# Fitting a nanobody to a strand edge and helical face of an acyl-CoA thioesterase

This site on the acyl-CoA thioesterase of Azovibrio restrictus posed a mixed chemical problem. A strand edge offered backbone hydrogen bonds, which demand precise geometry, while the neighboring helical surface offered aromatic and aliphatic side chains to bury. All structures and binding effects described here were computed, not measured.

Target sequence: MPKEENMFGDIFGGWVMAHVDLAGGVEAMRYSRGRVATVAVNAFQFHQPVSSGDVVSFYARVLSVGRTSMTIAVEVYAERHPQNPVTVKVTEATLTYVAMGPDGNKRDVPRENA

Starting nanobody: EVQLVESGGGLVQPGGSLRLSCAASGFTFSIFYMAWFRQAPGKEREFVAESIRGRPIRYGASVVGRFTMSRDDSKNTVYLQMNSLRAEDTAVYYCAAYEIISPFAIRVYWGQGTLVTVSS

Here is the predicted structure of the unmutated complex.
């Protein structure tokens, strides 16, 4: 996993980054219909506290697609007070994945109308 | 109702040791992920250690080699053994727990914190 300056690790530890990569990877595998490898992680600093009892949700979407790569945005939200819900954005990240073939080499991302 | 209760904080001299405990109760799902964080005055909350069932414990760079996290499943309790304490370890120490709801959602719990002061 790429290890540049990781604002999530300094603030929330490894659990946020693990779930960001999980959400982004699932989206990338769905889009490319196959195995992927994480190439880069860039997170933007936008910190809101996460309170006890919060449900933290991770939303992934494809931003752009190259020949073998996909750029995925993952937004992170916290929903608190289930009886009177308030949703706040905790942070967001941009991840780059590459599509992998069965031989362990890169492969082209399938091109479709979608 | 989910509760995490930390204990074991206090005043200690540099080079000393403390053992923190976090008792967990009220979880609906199995606890797979327990962690320790800390927050020094004027700073953001910092990762200290995490325990995922079936995996090695992971530590923050500032504490690796000095702190040891462990778990007693019979008591639903996790521990943080802190050795070779330094002034920069002064902080409120928080226990955290995660329930995985889905690949896209988790529920987070924090304890109230226990103060550790390292001072001559």
């Amino acid at each position: 996993m790429p290890k540049e300056e990781n604002m999530f690790g300094d603030i929330f530890g490894g659990w946020v980054m693990a779930h960001v990569d999980l959400a982004g990877g699932v989206e990338a595998m769905r889009y490319s219909r196959g195995r992927v490898a994480t190439v880069a992680v860039n997170a933007f600093q936008f910190h809101q506290p996460v309170s006890s009892g919060d449900v933290v949700s991770f939303y992934a979407r494809v931003l752009s697609v190259g020949r073998t790569s996909m750029t995925i945005a993952v937004e992170v939200y916290a929903e608190r007070h289930p009886q009177n819900p308030v949703t706040v954005k905790v942070t967001e990240a941009t991840l780059t994945y590459v599509a992998m073939g069965p031989d362990g080499n890169k492969r082209d991302v399938p091109r479709e109308n979608a | 109702e989910v509760q995490l209760v930390e204990s074991g904080g206090g005043l200690v001299q540099p080079g000393g040791s403390l053992r923190l405990s976090c008792a967990a109760s009220g979880f609906t799902f199995s606890i797979f992920y327990m962690a320790w964080f800390r927050q020094a005055p004027g700073k953001e909350r910092e990762f200290v250690a995490e325990s995922i069932r079936g995996r090695p414990i992971r530590y923050g760079a500032s504490v690796v080699g000095r702190f040891t996290m462990s778990r007693d499943d019979s008591k639903n309790t996790v521990y943080l053994q802190m050795n070779s304490l330094r002034a920069e370890d002064t902080a409120v120490y928080y226990c955290a727990a995660y329930e995985i709801i889905s690949p896209f959602a988790i529920r987070v719990y924090w304890g109230q914190g226990t103060l550790v002061t390292v001072s001559s």

Numbering is sequential along each chain, with no antibody scheme applied. Replacements were always in the nanobody, and each design was compared with its parent sequence, the best design up to that point.

## Design 1: Y109L

CDR3 Tyr109 lay against target Gly53. Relative to the parent sequence, Y109L weakened the predicted interaction, and no reliable pose emerged. A flat ring may cover glycine's exposed backbone better than branched leucine can.

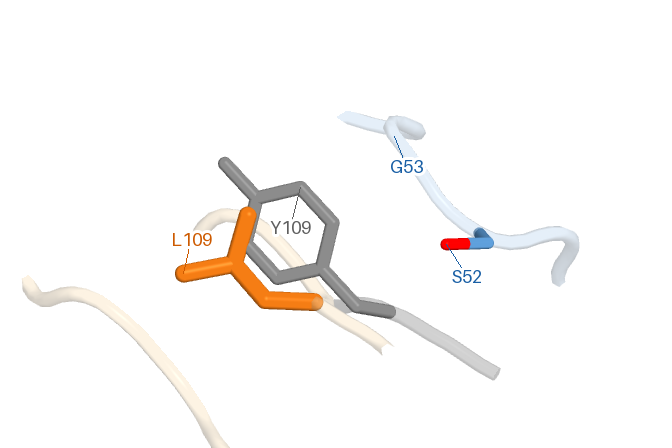
Y109L near target Ser52 and Gly53, with the old side chain gray, the new one orange and target residues blue. Here and below, any dashes link polar atoms that lie close in one sampled model; a bond that most other predictions lack is treated as absent in the text.

## Design 2: F104Y + I106R

In CDR3, Phe104 touched target Ala23 and Val26, and Ile106 touched target Trp15 and His19. Their backbones paired with target Phe58 and Val56, respectively. Predicted binding after these replacements was weaker, with no dependable placement. Either the hydroxyl or the charge may have been costly to bury.

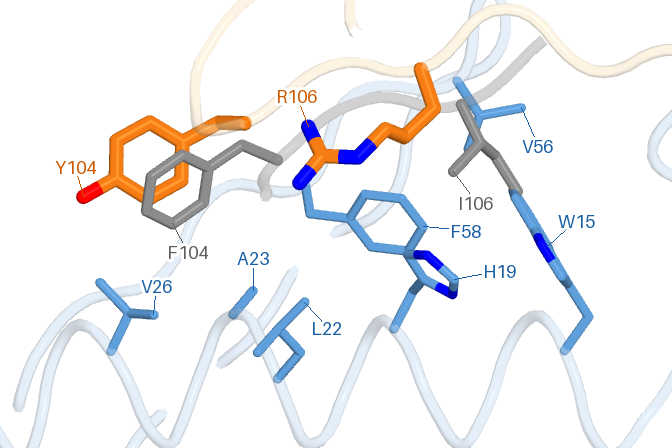
F104Y + I106R with target Trp15, His19, Ala23, Val26, Val56 and Phe58.

## Design 3: Y33R + Y98L

CDR1 Tyr33 and CDR3 Tyr98 both pressed against target Trp15, and Tyr98 also hydrogen-bonded to it. The double mutant looked like an improvement in the model and became the parent sequence.

Leu98 still touched Trp15, while Arg33 had no consistent partner. Nanobody Glu50 now contacted and hydrogen-bonded to Trp15, and framework Trp110 reached target Phe12. Removing the two rings may have let Trp15 settle differently, though neither replacement was tested alone.

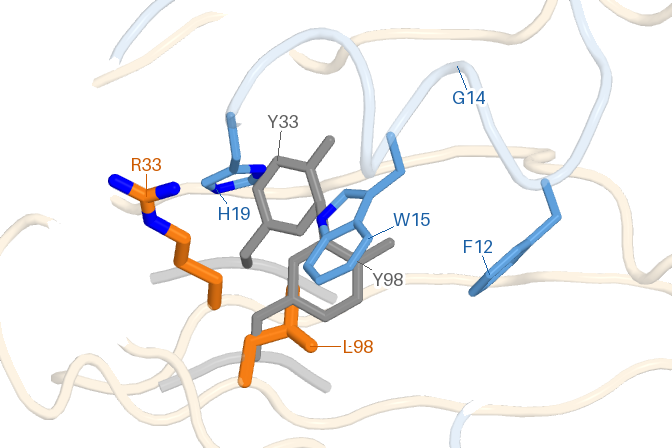
Y33R + Y98L around target Phe12, Trp15 and His19.

## Design 4: R107S

CDR3 Arg107 touched target Gly53 and Val55 and hydrogen-bonded to the Gly53 backbone. R107S improved predicted affinity and was carried forward.

Ser107 only grazed target Asp54 and Val55, and nanobody Glu50 lost its packing against target Trp15. These contacts did not explain the gain, although a short side chain may cost less to immobilize beside the strand.

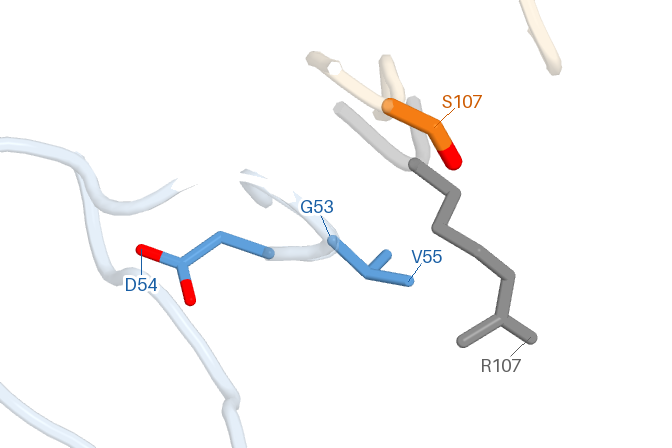
R107S beside target Gly53, Asp54 and Val55.

## Design 5: F104Y + A105F

CDR3 Phe104 lay against target Ala23, Val26 and Arg30, while Ala105 skimmed target His19 and Val56 through Phe58. The parent sequence remained by far the better predicted binder, and the variant's pose was uncertain. Extra bulk at either position could have disrupted strand pairing.

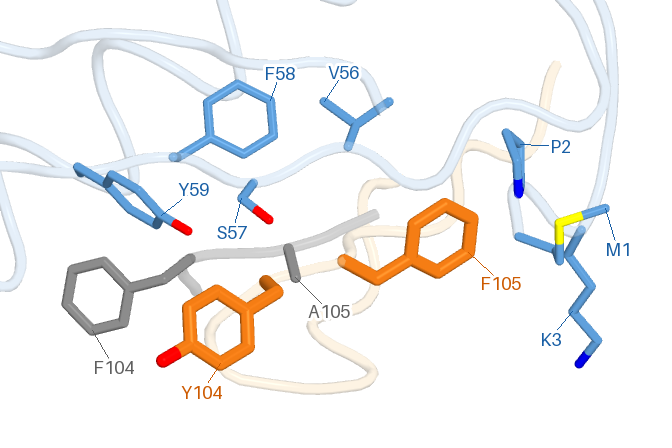
F104Y + A105F near target Val56, Ser57, Phe58 and Tyr59.

## Design 6: R33G + A97V

CDR1 Arg33 and CDR3 Ala97 each brushed target Trp15. The variant was predicted to bind much more loosely than its parent and was not reliably placed. Such light contacts explained little, but glycine's flexibility or valine's branching may have disturbed the loop bases.

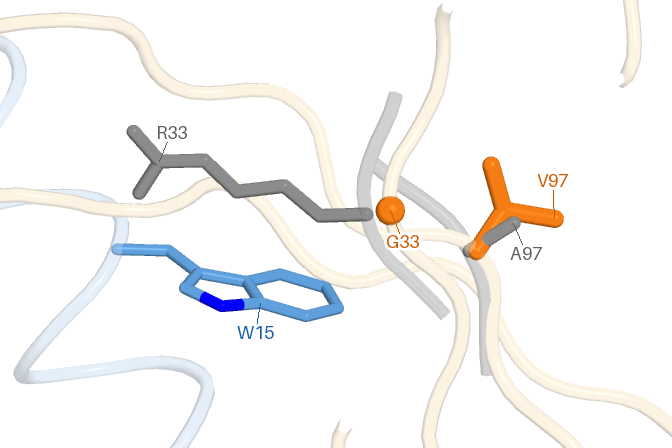
R33G + A97V overlaid on the parent's pose, beside target Trp15.

## Design 7: R58L

CDR2 Arg58 had no persistent contact with the target. Relative to the parent sequence, R58L made the computed interaction far weaker, leaving no trustworthy pose. No direct contact accounted for this, so the arginine may matter through charge or local structure.

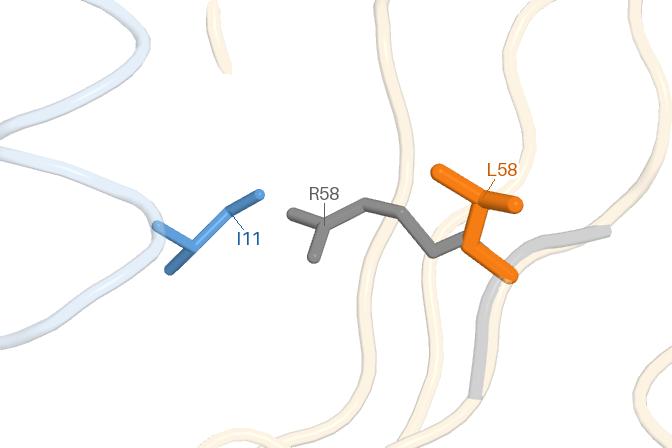
R58L overlaid on the parent's pose, with target Ile11.

## Design 8: E50N + L98K

CDR2 Glu50 hydrogen-bonded to target Trp15, and CDR3 Leu98 rested against it. Predicted binding afterward was much weaker, with no settled arrangement. Asparagine may have been too short to reach the indole NH, or lysine may have brought charge into a nonpolar contact.

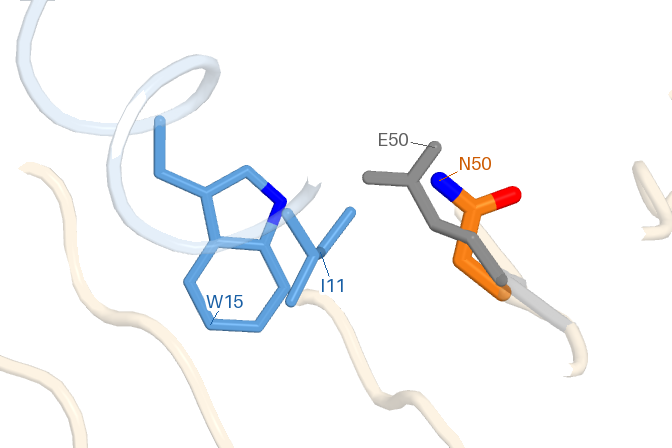
E50N overlaid on the parent's pose, with target Ile11 and Trp15.

## Design 9: S102H + I106Y

The backbone of CDR3 Ser102 hydrogen-bonded to target His19, while Ile106 nestled against target His19, Val56 and Phe58. The mutant looked like a large step backward in the model and lacked a credible pose. Either new ring could have crowded His19.

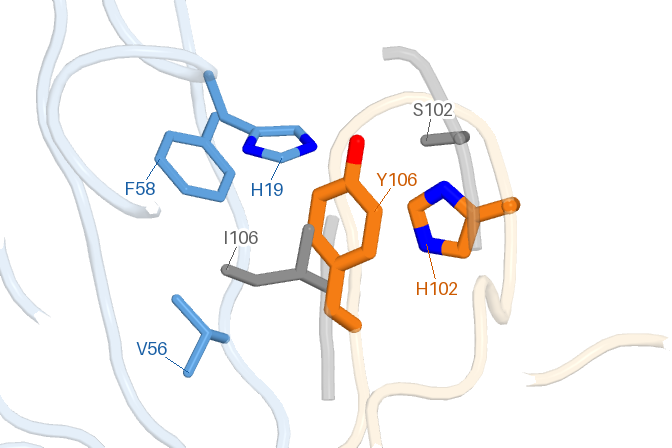
S102H + I106Y with target His19, Val56 and Phe58.

## Design 10: L98F + S102V

CDR3 Leu98 contacted target Trp15, and the Ser102 backbone bonded to target His19. The replacements greatly weakened predicted affinity, and docking became uncertain. Phenylalanine may have crowded Trp15 again, or branched valine may have distorted the turn.

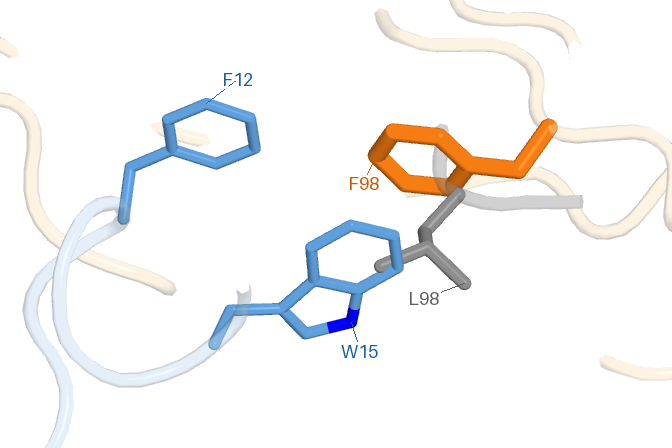
L98F near target Phe12 and Trp15.

## Design 11: P103V + I106W

CDR3 Pro103 touched target Leu22 and Val26, and its backbone bonded to target His19. Ile106 sat between that histidine and the target strand. The parent sequence far outperformed this variant in the prediction, which gave no firm pose. Losing proline's rigidity or inserting a large indole could each explain it.

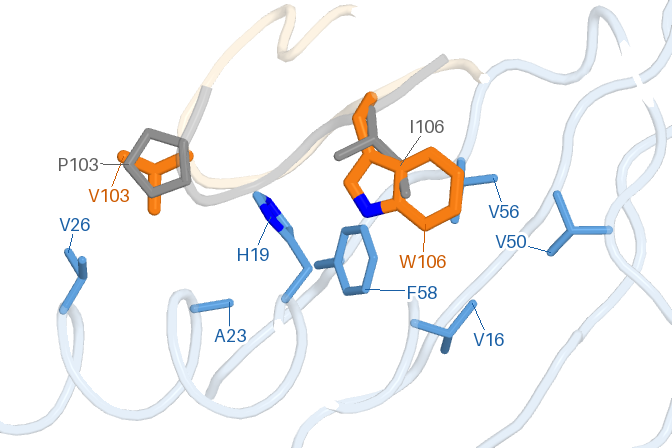
P103V + I106W with target His19, Val26, Val56 and Phe58.

## Design 12: R55G + I106M

CDR2 Arg55 had no lasting target partner, while CDR3 Ile106 touched target His19, Val56 and Phe58. This design was predicted to bind more tightly and became the parent sequence.

Gly55 likewise made no regular contact. Met106 kept the backbone pairing with Val56, touched His19 and Phe58, and reached target Val16. Framework Arg45 gained contacts with target Met7 and Phe8, including a hydrogen bond to the Met7 backbone, while nanobody Val108 lost its backbone bond to target Asp54. Flexible methionine plausibly fitted the recess better, but its contribution was not separated from glycine's.

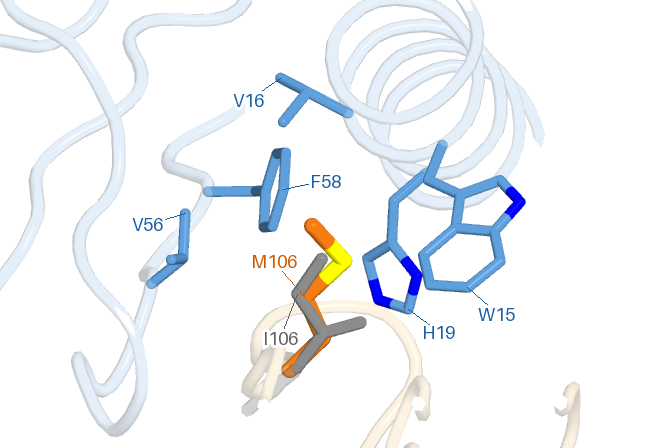
I106M among target Trp15, Val16, His19, Val56 and Phe58.

## Design 13: R33Y + M106V

CDR1 Arg33 now leaned on target Trp15, and CDR3 Met106 reached target Val16, His19 and Phe58. Relative to the parent sequence, these replacements made the predicted interaction far weaker.

The pose shifted. Tyr33 only grazed target Ile11, and Val106 touched Trp15 instead of the recess, although it stayed paired with target Val56. Nanobody Arg45 lost its bond to target Met7. Valine was perhaps too short, or tyrosine displaced Trp15.

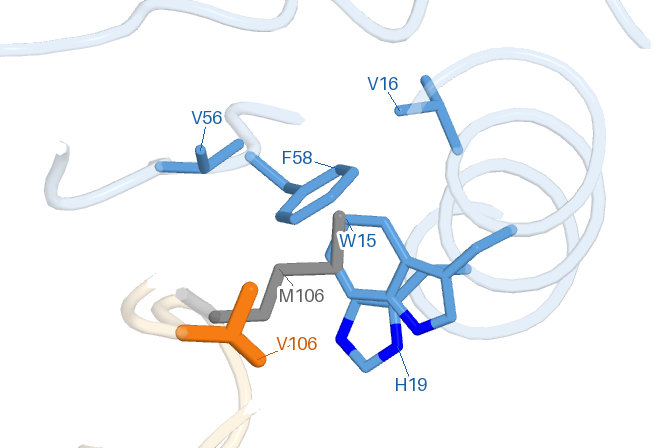
M106V among target Trp15, Val16, His19, Val56 and Phe58.

## Design 14: L98S + V108I

CDR3 Leu98 and Val108 both touched target Trp15, and Val108 also met target Phe12 and paired with the Gly53 backbone. Computed binding afterward was much weaker, without a reliable pose. Serine may have left a gap, or isoleucine may have overfilled its space.

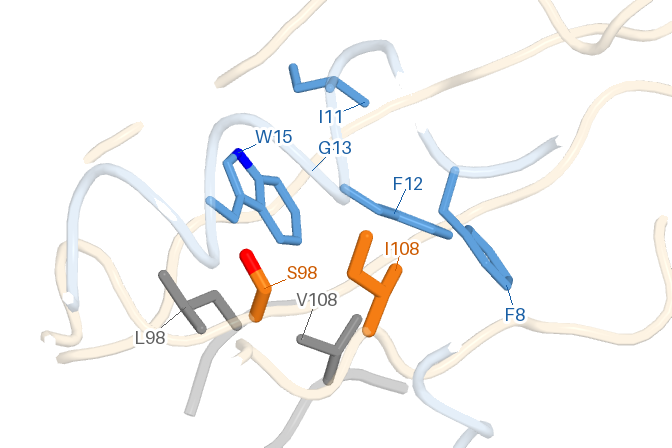
L98S + V108I overlaid on the parent's pose, near target Phe12 and Trp15.

## Design 15: L98D + I101M

CDR3 Leu98 sat against target Trp15, whereas Ile101 scarcely reached target Val55. The mutant looked like a major setback in the model and was not convincingly docked. Burying a carboxylate against the indole face seemed the likelier cause, though this was not isolated.

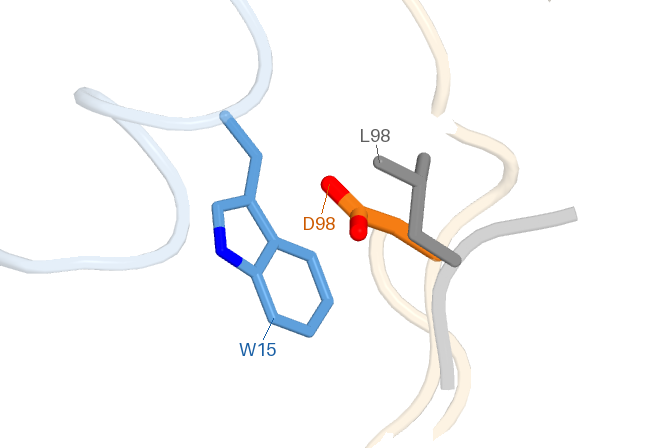
L98D overlaid on the parent's pose, beside target Trp15.

## Design 16: R58L + L98I

CDR2 Arg58 had shown no stable target contact, and CDR3 Leu98 adjoined target Trp15. The pair sharply reduced predicted affinity and left the pose unresolved. R58L alone had done likewise in an earlier parent, so this said little about isoleucine.

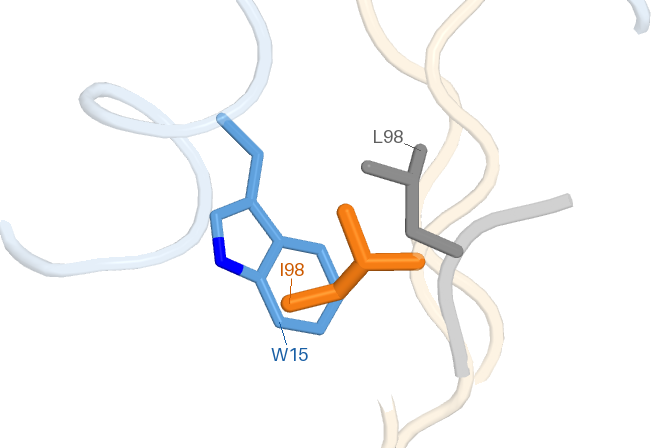
L98I overlaid on the parent's pose, beside target Trp15.

## Design 17: S102G + F104G

CDR3 Ser102 bonded through its backbone to target His19, while Phe104 covered target Ala23, Val26 and Arg30. The parent sequence remained much the better predicted binder.

The nanobody moved. Gly102 lost steady contact, and Gly104 paired with target Ala60 instead of Phe58, offering no side chain to the helix. Removing the ring and loosening the turn probably let the loop slip.

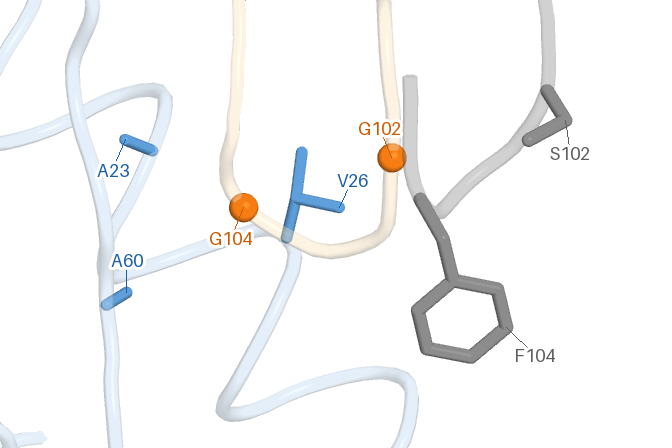
S102G + F104G with the parent overlaid on the new pose, near target Ala23, Val26 and Ala60.

## Design 18: L98F + Y109K

CDR3 Leu98 touched target Trp15, and Tyr109 covered target Gly53. Predicted binding was far looser than the parent's, with no dependable pose. Both L98F and loss of Tyr109 had featured in earlier setbacks, so either could have contributed.

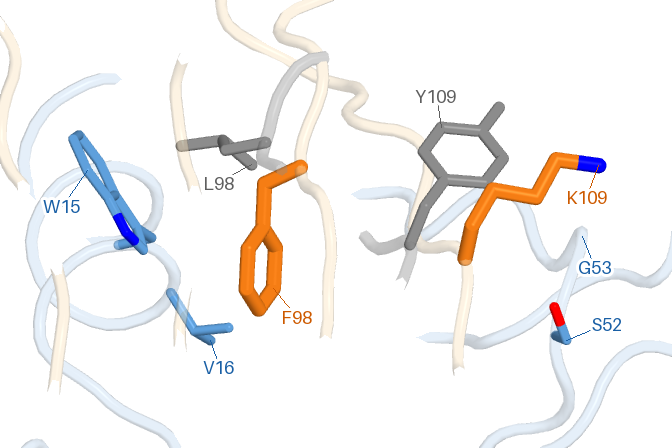
L98F + Y109K with target Trp15, Val16, Ser52 and Gly53.

## What the predictions favored

Design 12 was the best overall, carrying Y33R + R55G + Y98L + I106M + R107S. It was predicted to bind far better than the starting nanobody, with moderate confidence in the modelled interface.

Final nanobody: EVQLVESGGGLVQPGGSLRLSCAASGFTFSIFRMAWFRQAPGKEREFVAESIRGGPIRYGASVVGRFTMSRDDSKNTVYLQMNSLRAEDTAVYYCAALEIISPFAMSVYWGQGTLVTVSS

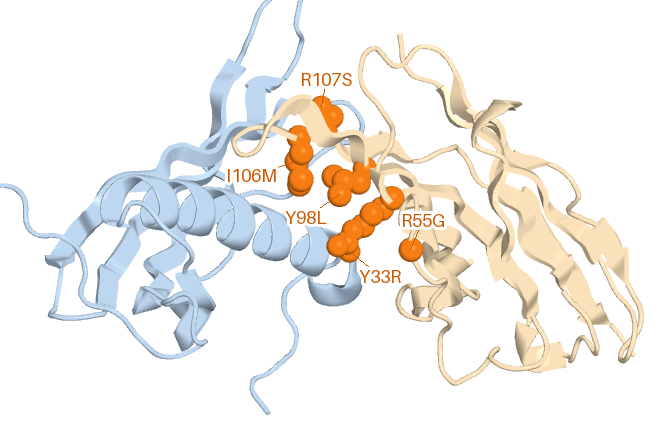
The final complex, with the target pale blue, the nanobody pale orange and side chains differing from the start as orange spheres.

The predictions favored a CDR3 that paired with the target backbone, through Phe104 to Phe58, Met106 to Val56 and Val108 to Gly53, while presenting nonpolar side chains to the helical face. Phenylalanine suited position 104, methionine or isoleucine suited 106, and Ser102 and Pro103 held the turn against target His19.

Around target Trp15, the favored combination was nanobody Leu98, Val108 and Arg33, with Glu50 as hydrogen-bond acceptor. Framework Arg45 and Trp110 covered target Met7, Phe8 and Phe12. Single replacements supported serine over arginine at 107, tyrosine over leucine at 109, and keeping Arg58 despite its lack of contacts.

The predictions disfavored designs with charged, polar or aromatic substitutes for Leu98, rings or charge at 106, or an altered 102–104 turn, although those warnings all rested on paired replacements.